# Redesigning a nanobody against a bacterial bAvd-like protein

The target was a bacterial bAvd-like domain-containing protein.

Target sequence: MSTNTTNPQAAIHHKCRELILLLNVNLNHFPRHEKYGLCQEIRQAVYDVLAGIVECQKRYHNKTSLSKLDVRHEQLRTFVNLAFELGYFEFEHHKRARSAAESLRRYTAVSVLINELGAMIGGWIRSLRASPQAE

Starting nanobody, numbered sequentially like the target: EVQLQASGGGLVQAGGSLRLSCAASRSVISKAINGWYRQAPGKQRELVASINPYGITAYPDSVKGRFAISRDNAENTVYLQMNSLKPEDTAVYYCNTELSPGLQFWGQGTQVTVSS

This is the structural model for those sequences.
Amino acid sequence: MSTNTTNPQAAIHHKCRELILLLNVNLNHFPRHEKYGLCQEIRQAVYDVLAGIVECQKRYHNKTSLSKLDVRHEQLRTFVNLAFELGYFEFEHHKRARSAAESLRRYTAVSVLINELGAMIGGWIRSLRASPQAE
Amino acid sequence: EVQLQASGGGLVQAGGSLRLSCAASRSVISKAINGWYRQAPGKQRELVASINPYGITAYPDSVKGRFAISRDNAENTVYLQMNSLKPEDTAVYYCNTELSPGLQFWGQGTQVTVSS
């Protein structure tokens, strides 16, 4: 059990890692013809989000990096939504037949994490605006 | 504890319509995946419609275009509009509210009978 859930920097890392783990489970079941297409785009996008979080934490002036992170997060959301529209979350797994119910459950679980991560990024951006700057 | 009350079933001729309602005892509809399932005699329970917290719906091919799920978060109620009903839609219909993978609540069934 983590005791550092109140640390904002640890929380955003934890959320992003949670999302990566869940996405990879789902992406392993997408059609093989997407292995170097949409699957690769989604993996790259979520890894870019993780890298962007690290960059924002390490830079002294991080407004530009945070704006880029926000864009990368929205790109990730867009690709995941496309995968759902194409029916890629509807697959057989652990002897459960393909079903609309399982497709919506899988997509919803991913969407919750994407949205929670977005809220954290948005809060970070707002905290910079609330602290206009010291000289 | 969430209690679900399903209603609106009945006897209808093929081609007809029915609207089912599912009222929840707590304000949870907006945060859950809500669904309608059906079970005919000798068959396994199957999903016929679901809606997630963001309003995204899913339907099996057997009912797509004929059934529509909706919700009223203020009334804490989920609906299933069933159009162009067929005799093979005859079943007991159950509503379901899923707050998480291990936390689901089921309503009592309501019988839908479609005569030819």

All structures and binding effects described here were predicted by computer, and none was measured.

## CDR3 at the target's Arg105

Round 1 tested E98D against the starting nanobody, and the computed result was strongly negative for binding. The binder's Glu98, in CDR3, had rested against the target's Arg105 and formed a salt bridge with it. With Asp98, the complex could no longer be modelled reliably. Aspartate keeps the negative charge but is one carbon shorter, so reach probably mattered as well as charge.

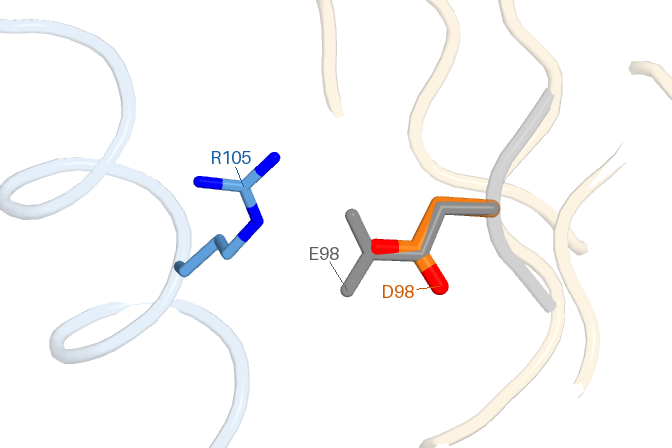
E98D overlaid on the earlier pose beside the target's Arg105, with the old side chain gray, the new one orange and target residues blue. The close-ups each come from a single predicted structure, whose polar contacts are dashed; a bond that most other predictions lack is treated as absent in the text.

## CDR2 along the target helix

For N52L in round 2, the predicted binding verdict was very unfavorable. The binder's Asn52 had touched the target's Leu104 and Thr108 and hydrogen-bonded to the threonine. Leucine is similar in size, but its side chain cannot form that bond, which may be why no dependable pose emerged.

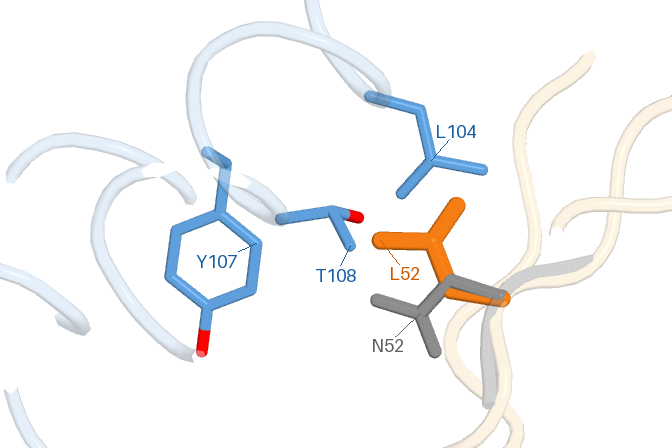
N52L overlaid on the earlier pose, with the target's Leu104, Tyr107 and Thr108.

In round 3, the predicted effect of Y54H on binding was sharply negative. The binder's Tyr54 had lain across the target's Ser111, Val112 and Asn115, with a hydrogen bond to Asn115. The histidine variant had no convincing placement. Its smaller ring presumably could not cover the same surface while reaching that polar partner.

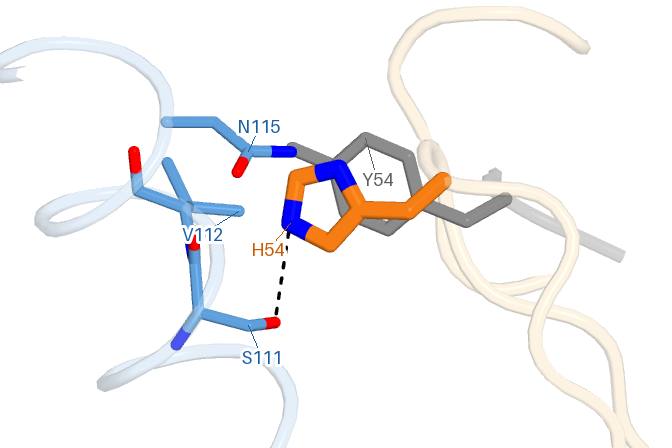
Y54H with the target's Ser111, Val112 and Asn115.

When Y54W was applied in round 4, predicted binding went down. Trp54 touched the same three target residues and added Thr108, but the hydrogen bond to Asn115 was gone. Taken with the histidine result, this suggested that the site favored tyrosine's particular shape and hydroxyl over aromatic bulk in general.

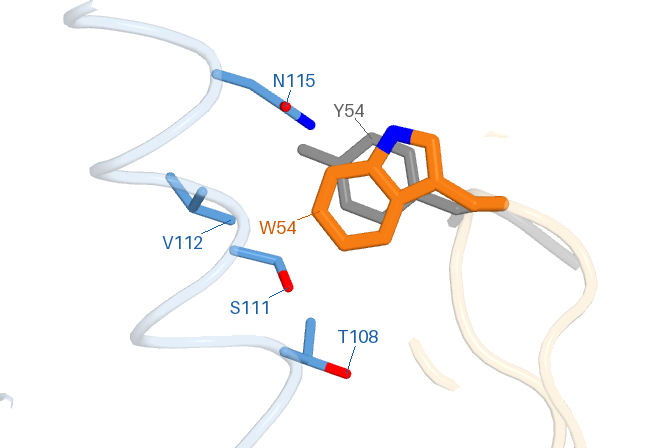
Y54W with the target's Thr108, Ser111, Val112 and Asn115.

Round 5 compared S50G with the still unchanged parent sequence, and the computed outcome was strongly positive for binding. Serine and glycine at this CDR2 position both only grazed the target's Leu104, and the binder's Ile56 actually lost its contact with that leucine, so the contacts did not explain the gain. Removing the side chain may have let the surfaces settle together more comfortably. Gly50 was carried forward.

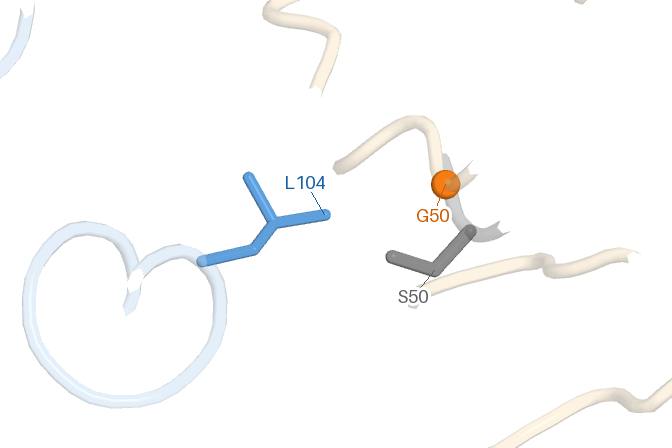
S50G near the target's Leu104.

Round 6 paired P53L in CDR2 with G102T in CDR3, and the predicted verdict was favorable. The binder's Pro53 had brushed the target's Thr108, while Leu53 lightly touched both Thr108 and Val112. Neither glycine nor threonine at binder position 102 made a lasting contact. Leucine's reach toward a nonpolar valine was a plausible benefit, but this round could not separate the two replacements. Both entered the parent sequence.

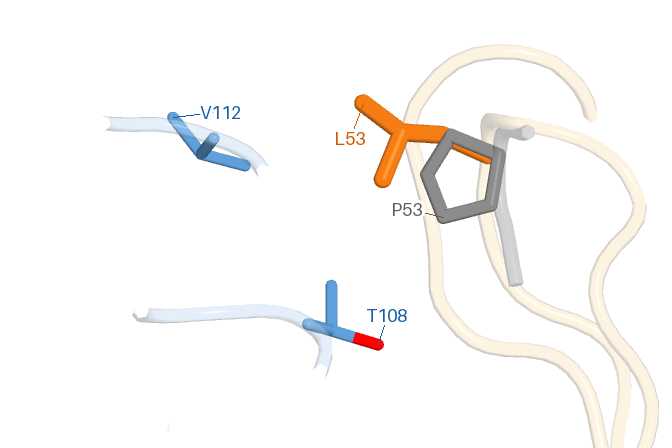
P53L with the target's Thr108 and Val112.

## CDR1 and the neighboring loops around Leu104 and Thr108

The modelled effect of I33F in round 7 was positive for binding. Phe33, in CDR1, sat against the same target residues as isoleucine had, Leu104, Arg105 and Thr108, but the pose shifted. A broad ring can cover both leucine and the nonpolar stem of arginine, and it may have reseated the binder.

In the new pose, the framework's Tyr37 hydrogen-bonded to the target's Arg96, and the framework's Leu47 exchanged contact with Ala100 for Glu102. The binder's Tyr54 gained a hydrogen bond to Ser111 while losing its packing against Val112 and Asn115. Phe33 joined the parent sequence.

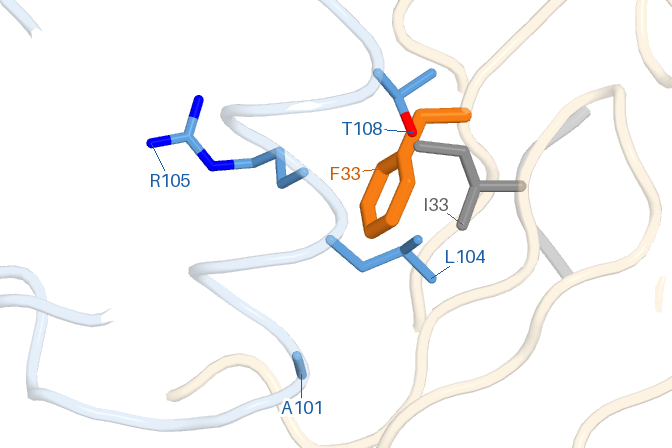
I33F with the target's Ala101, Leu104, Arg105 and Thr108.

With A58V and P101G applied together in round 8, predicted binding fell steeply. In CDR2, Val58 kept alanine's contacts with the target's Ala100 and Leu104 and added Ala101. In CDR3, Pro101 had leaned on the target's Leu22 and Ala109, whereas glycine held no stable contact. The hydrogen bonds to Arg96 and Ser111 and the contact with Glu102, all gained in round 7, disappeared. Crowding at 58 or a looser CDR3 could each have been responsible.

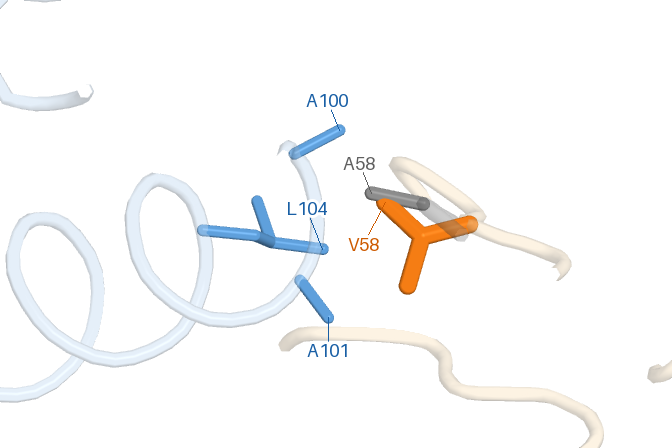
A58V with the target's Ala100, Ala101 and Leu104.

Round 9 set L53W against the parent sequence, and the computed outcome was negative for binding. In the parent, the binder's Leu53 now rested on the target's Val112. Tryptophan spread over Thr108, Ser111 and Val112, but the neighboring Tyr54 lost both its packing and its hydrogen bond with Ser111. The large ring seemed to gain surface at its neighbor's expense.

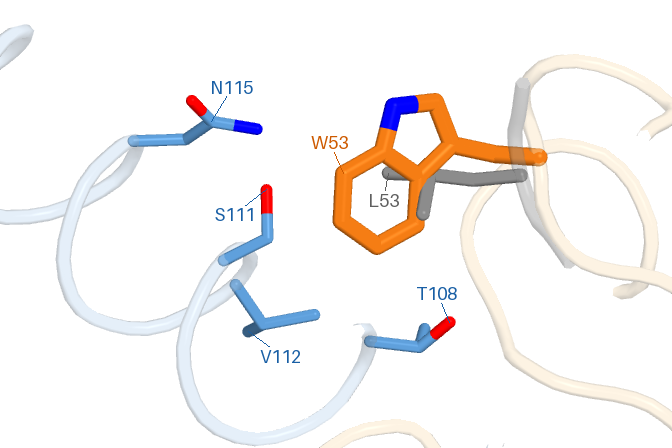
L53W with the target's Thr108, Ser111, Val112 and Asn115.

Looking at I56T in round 10, the predicted verdict was neutral. Isoleucine and threonine at this CDR2 position both lay against the target's Leu104, so a smaller, more polar branched side chain apparently sufficed. The parent sequence kept Ile56.

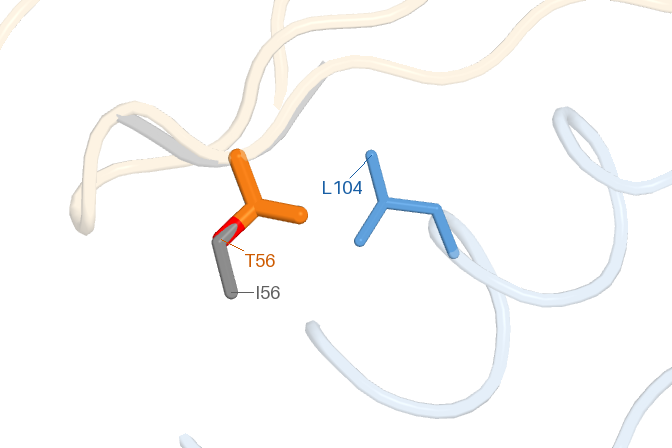
I56T beside the target's Leu104.

In round 11, the computed effect of F33P on binding was severely negative. The binder's Phe33 had covered the target's Leu104, Arg105 and Thr108, and with proline there was no trustworthy model of the complex. Proline offers much less surface and restricts the backbone, either of which could have hurt.

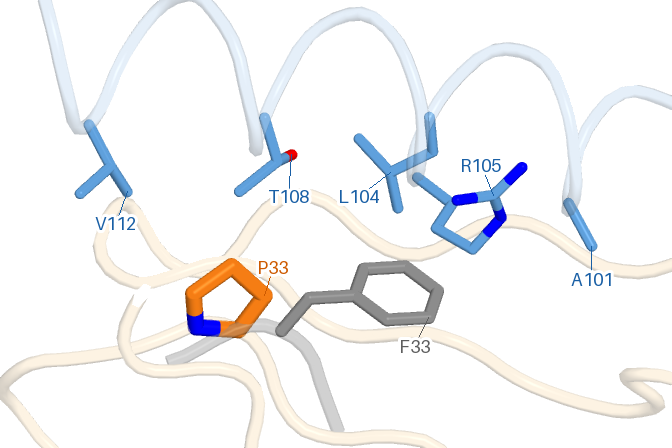
F33P with the target's Ala101, Leu104, Arg105, Thr108 and Val112.

When I56L was applied in round 12, predicted binding stayed about flat. The binder's Leu56 met the target's Leu104 just as isoleucine had. As with threonine, the exact shape seemed to matter little while that contact survived, and Ile56 stayed.

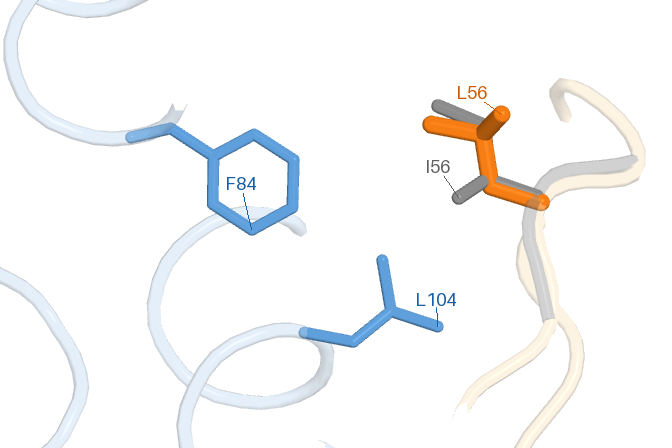
I56L with the target's Phe84 and Leu104.

## Loop positions near Val112 and Leu104

Round 13 tested K31V in CDR1 against the parent sequence, and the computed result was essentially flat for binding. Lysine and valine each made only glancing contact with the target's Val112. The position probably lay too far out for its charge to matter, and the replacement was not kept.

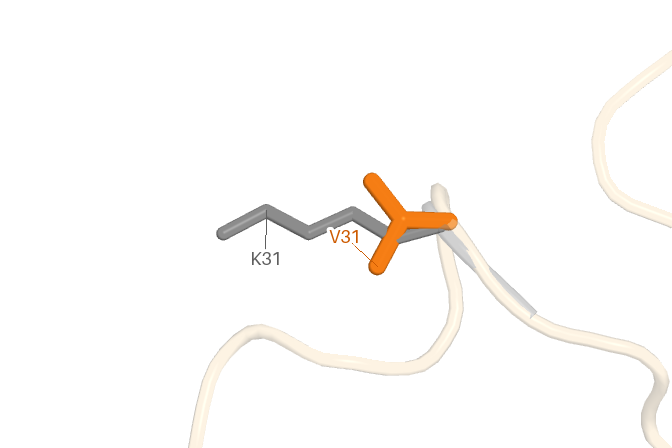
Close-up of K31V, with no target residue near enough to be drawn.

For G50L together with I56S in round 14, the predicted verdict was heavily unfavorable. Where the binder's Gly50 had scarcely reached the target's Leu104, leucine pressed against both Ala101 and Leu104. Ser56 traded isoleucine's firm contact with Leu104 for faint ones with Phe84, Leu104 and Tyr107.

Elsewhere, the binder's Tyr54 regained packing against Val112 and Asn115, but Tyr37 lost its bond to Arg96, Leu47 left Glu102 and Leu53 left Val112. Bulk at 50 may have pushed the binder out of position, which would fit glycine's earlier advantage over serine, although Ser56 could also have contributed.

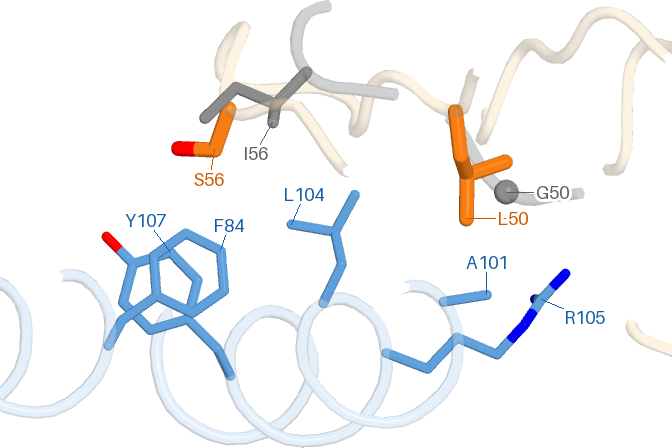
G50L and I56S with the target's Phe84, Ala101, Leu104, Arg105 and Tyr107.

The predicted effect of L53S in round 15 was negative for binding. The binder's Ser53 only skimmed the target's Thr108 and Val112, giving up leucine's snug contact with the valine. With serine and tryptophan both behind leucine, a medium-sized hydrophobic side chain looked like the best match.

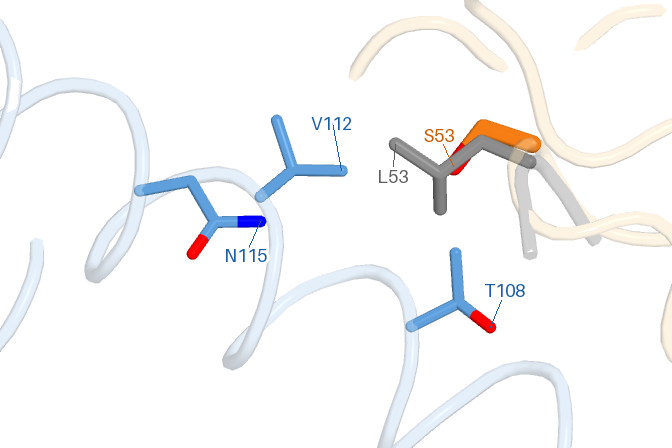
L53S with the target's Thr108, Val112 and Asn115.

With L99V applied to CDR3 in round 16, modelled binding held roughly level. Both side chains were only marginally in touch with the target's Val112. The binder's Pro101 lost its contacts with the target's Leu22 and Ala109 at no clear cost, suggesting that those contacts were not essential in themselves. Leu99 remained in the parent sequence.

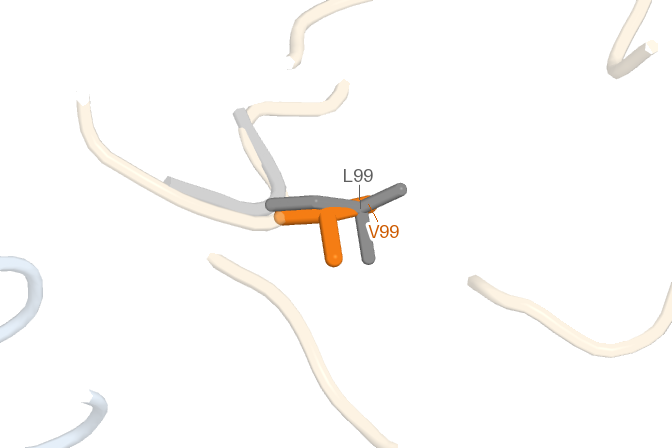
Close-up of L99V, with no target residue close enough to appear.

Round 17 compared F33S with the parent sequence, and the computed outcome was strongly negative for binding. Without the phenylalanine ring over the target's Leu104, Arg105 and Thr108, the binder's placement became uncertain. Serine lacks proline's backbone restriction, so lost nonpolar surface was the simplest explanation for both results.

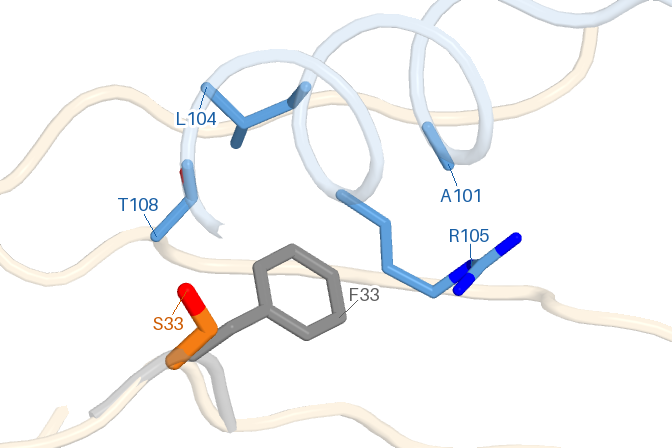
F33S overlaid on the earlier pose, with the target's Ala101, Leu104, Arg105 and Thr108.

Looking at A58L with P101G in round 18, the predicted verdict was very unfavorable. The binder's Leu58 kept contact with the target's Leu104 but swapped Ala100 for Ala101. Gly101 lost proline's hold on the target's Leu22 and only brushed Ala109. As in round 8, a larger residue at 58 came with glycine at 101, so their effects could not be separated. Neither replacement was kept.

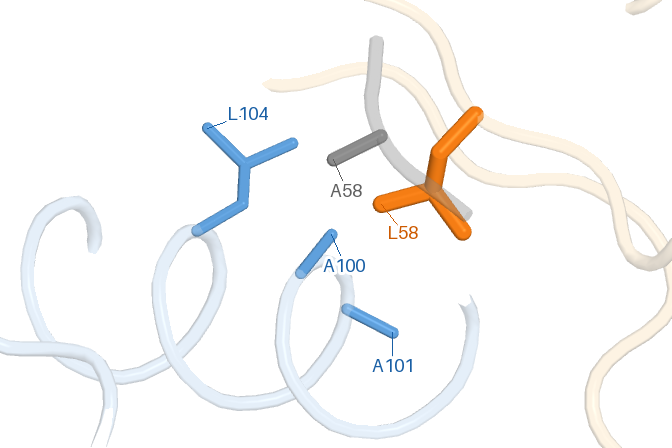
A58L with the target's Ala100, Ala101 and Leu104.

## The whole interface

The best design was the one from round 7, carrying I33F, S50G, P53L and G102T. It was predicted to bind far better than the starting nanobody, and its interface was modelled with confidence.

Final sequence: EVQLQASGGGLVQAGGSLRLSCAASRSVISKAFNGWYRQAPGKQRELVAGINLYGITAYPDSVKGRFAISRDNAENTVYLQMNSLKPEDTAVYYCNTELSPTLQFWGQGTQVTVSS

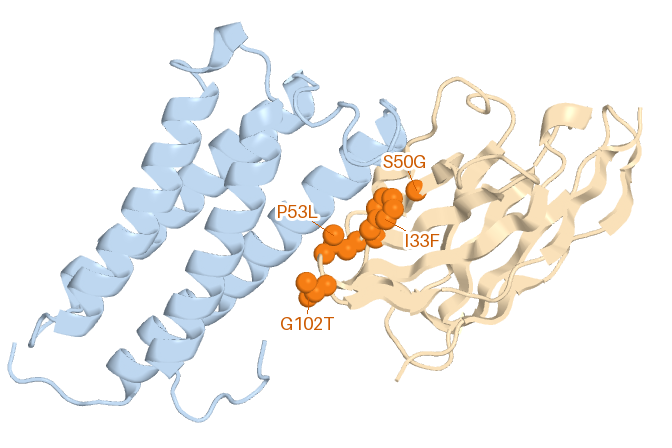
The final complex, with the target pale blue, the binder pale orange and the side chains that differ from the start shown as orange spheres.

## What this target wants from a binder

The predictions favored a binder centered on the target's helical stretch from Ala100 to Asn115. On the binder, that meant a large hydrophobic residue at 33, with phenylalanine the best tried, over Leu104, Arg105 and Thr108. They also favored glycine at 50 and a medium hydrophobic residue, leucine, at 53 against Val112.

Three polar binder residues appeared to need a precise fit: Glu98 for the salt bridge to Arg105, Asn52 for the hydrogen bond to Thr108, and Tyr54 for hydrogen bonds to Ser111 and Asn115. The framework added modelled support, with Tyr37 at the target's Arg96, Gln44 at Lys95, and Leu47 at Ala101 and Glu102. Binder positions 31, 56 and 99 tolerated the single replacements tried.

The predictions argued against shortening Glu98, making position 52 nonpolar, swapping Tyr54 for histidine or tryptophan, putting a small residue at 33, or going very large or small at 53. They also disfavored two combinations whose parts were never tested alone: leucine at 50 with serine at 56, and a larger residue at 58 with glycine at 101. Extra contact was not enough by itself, as several bulkier variants touched more of the target yet lost hydrogen bonds and were predicted to bind less well.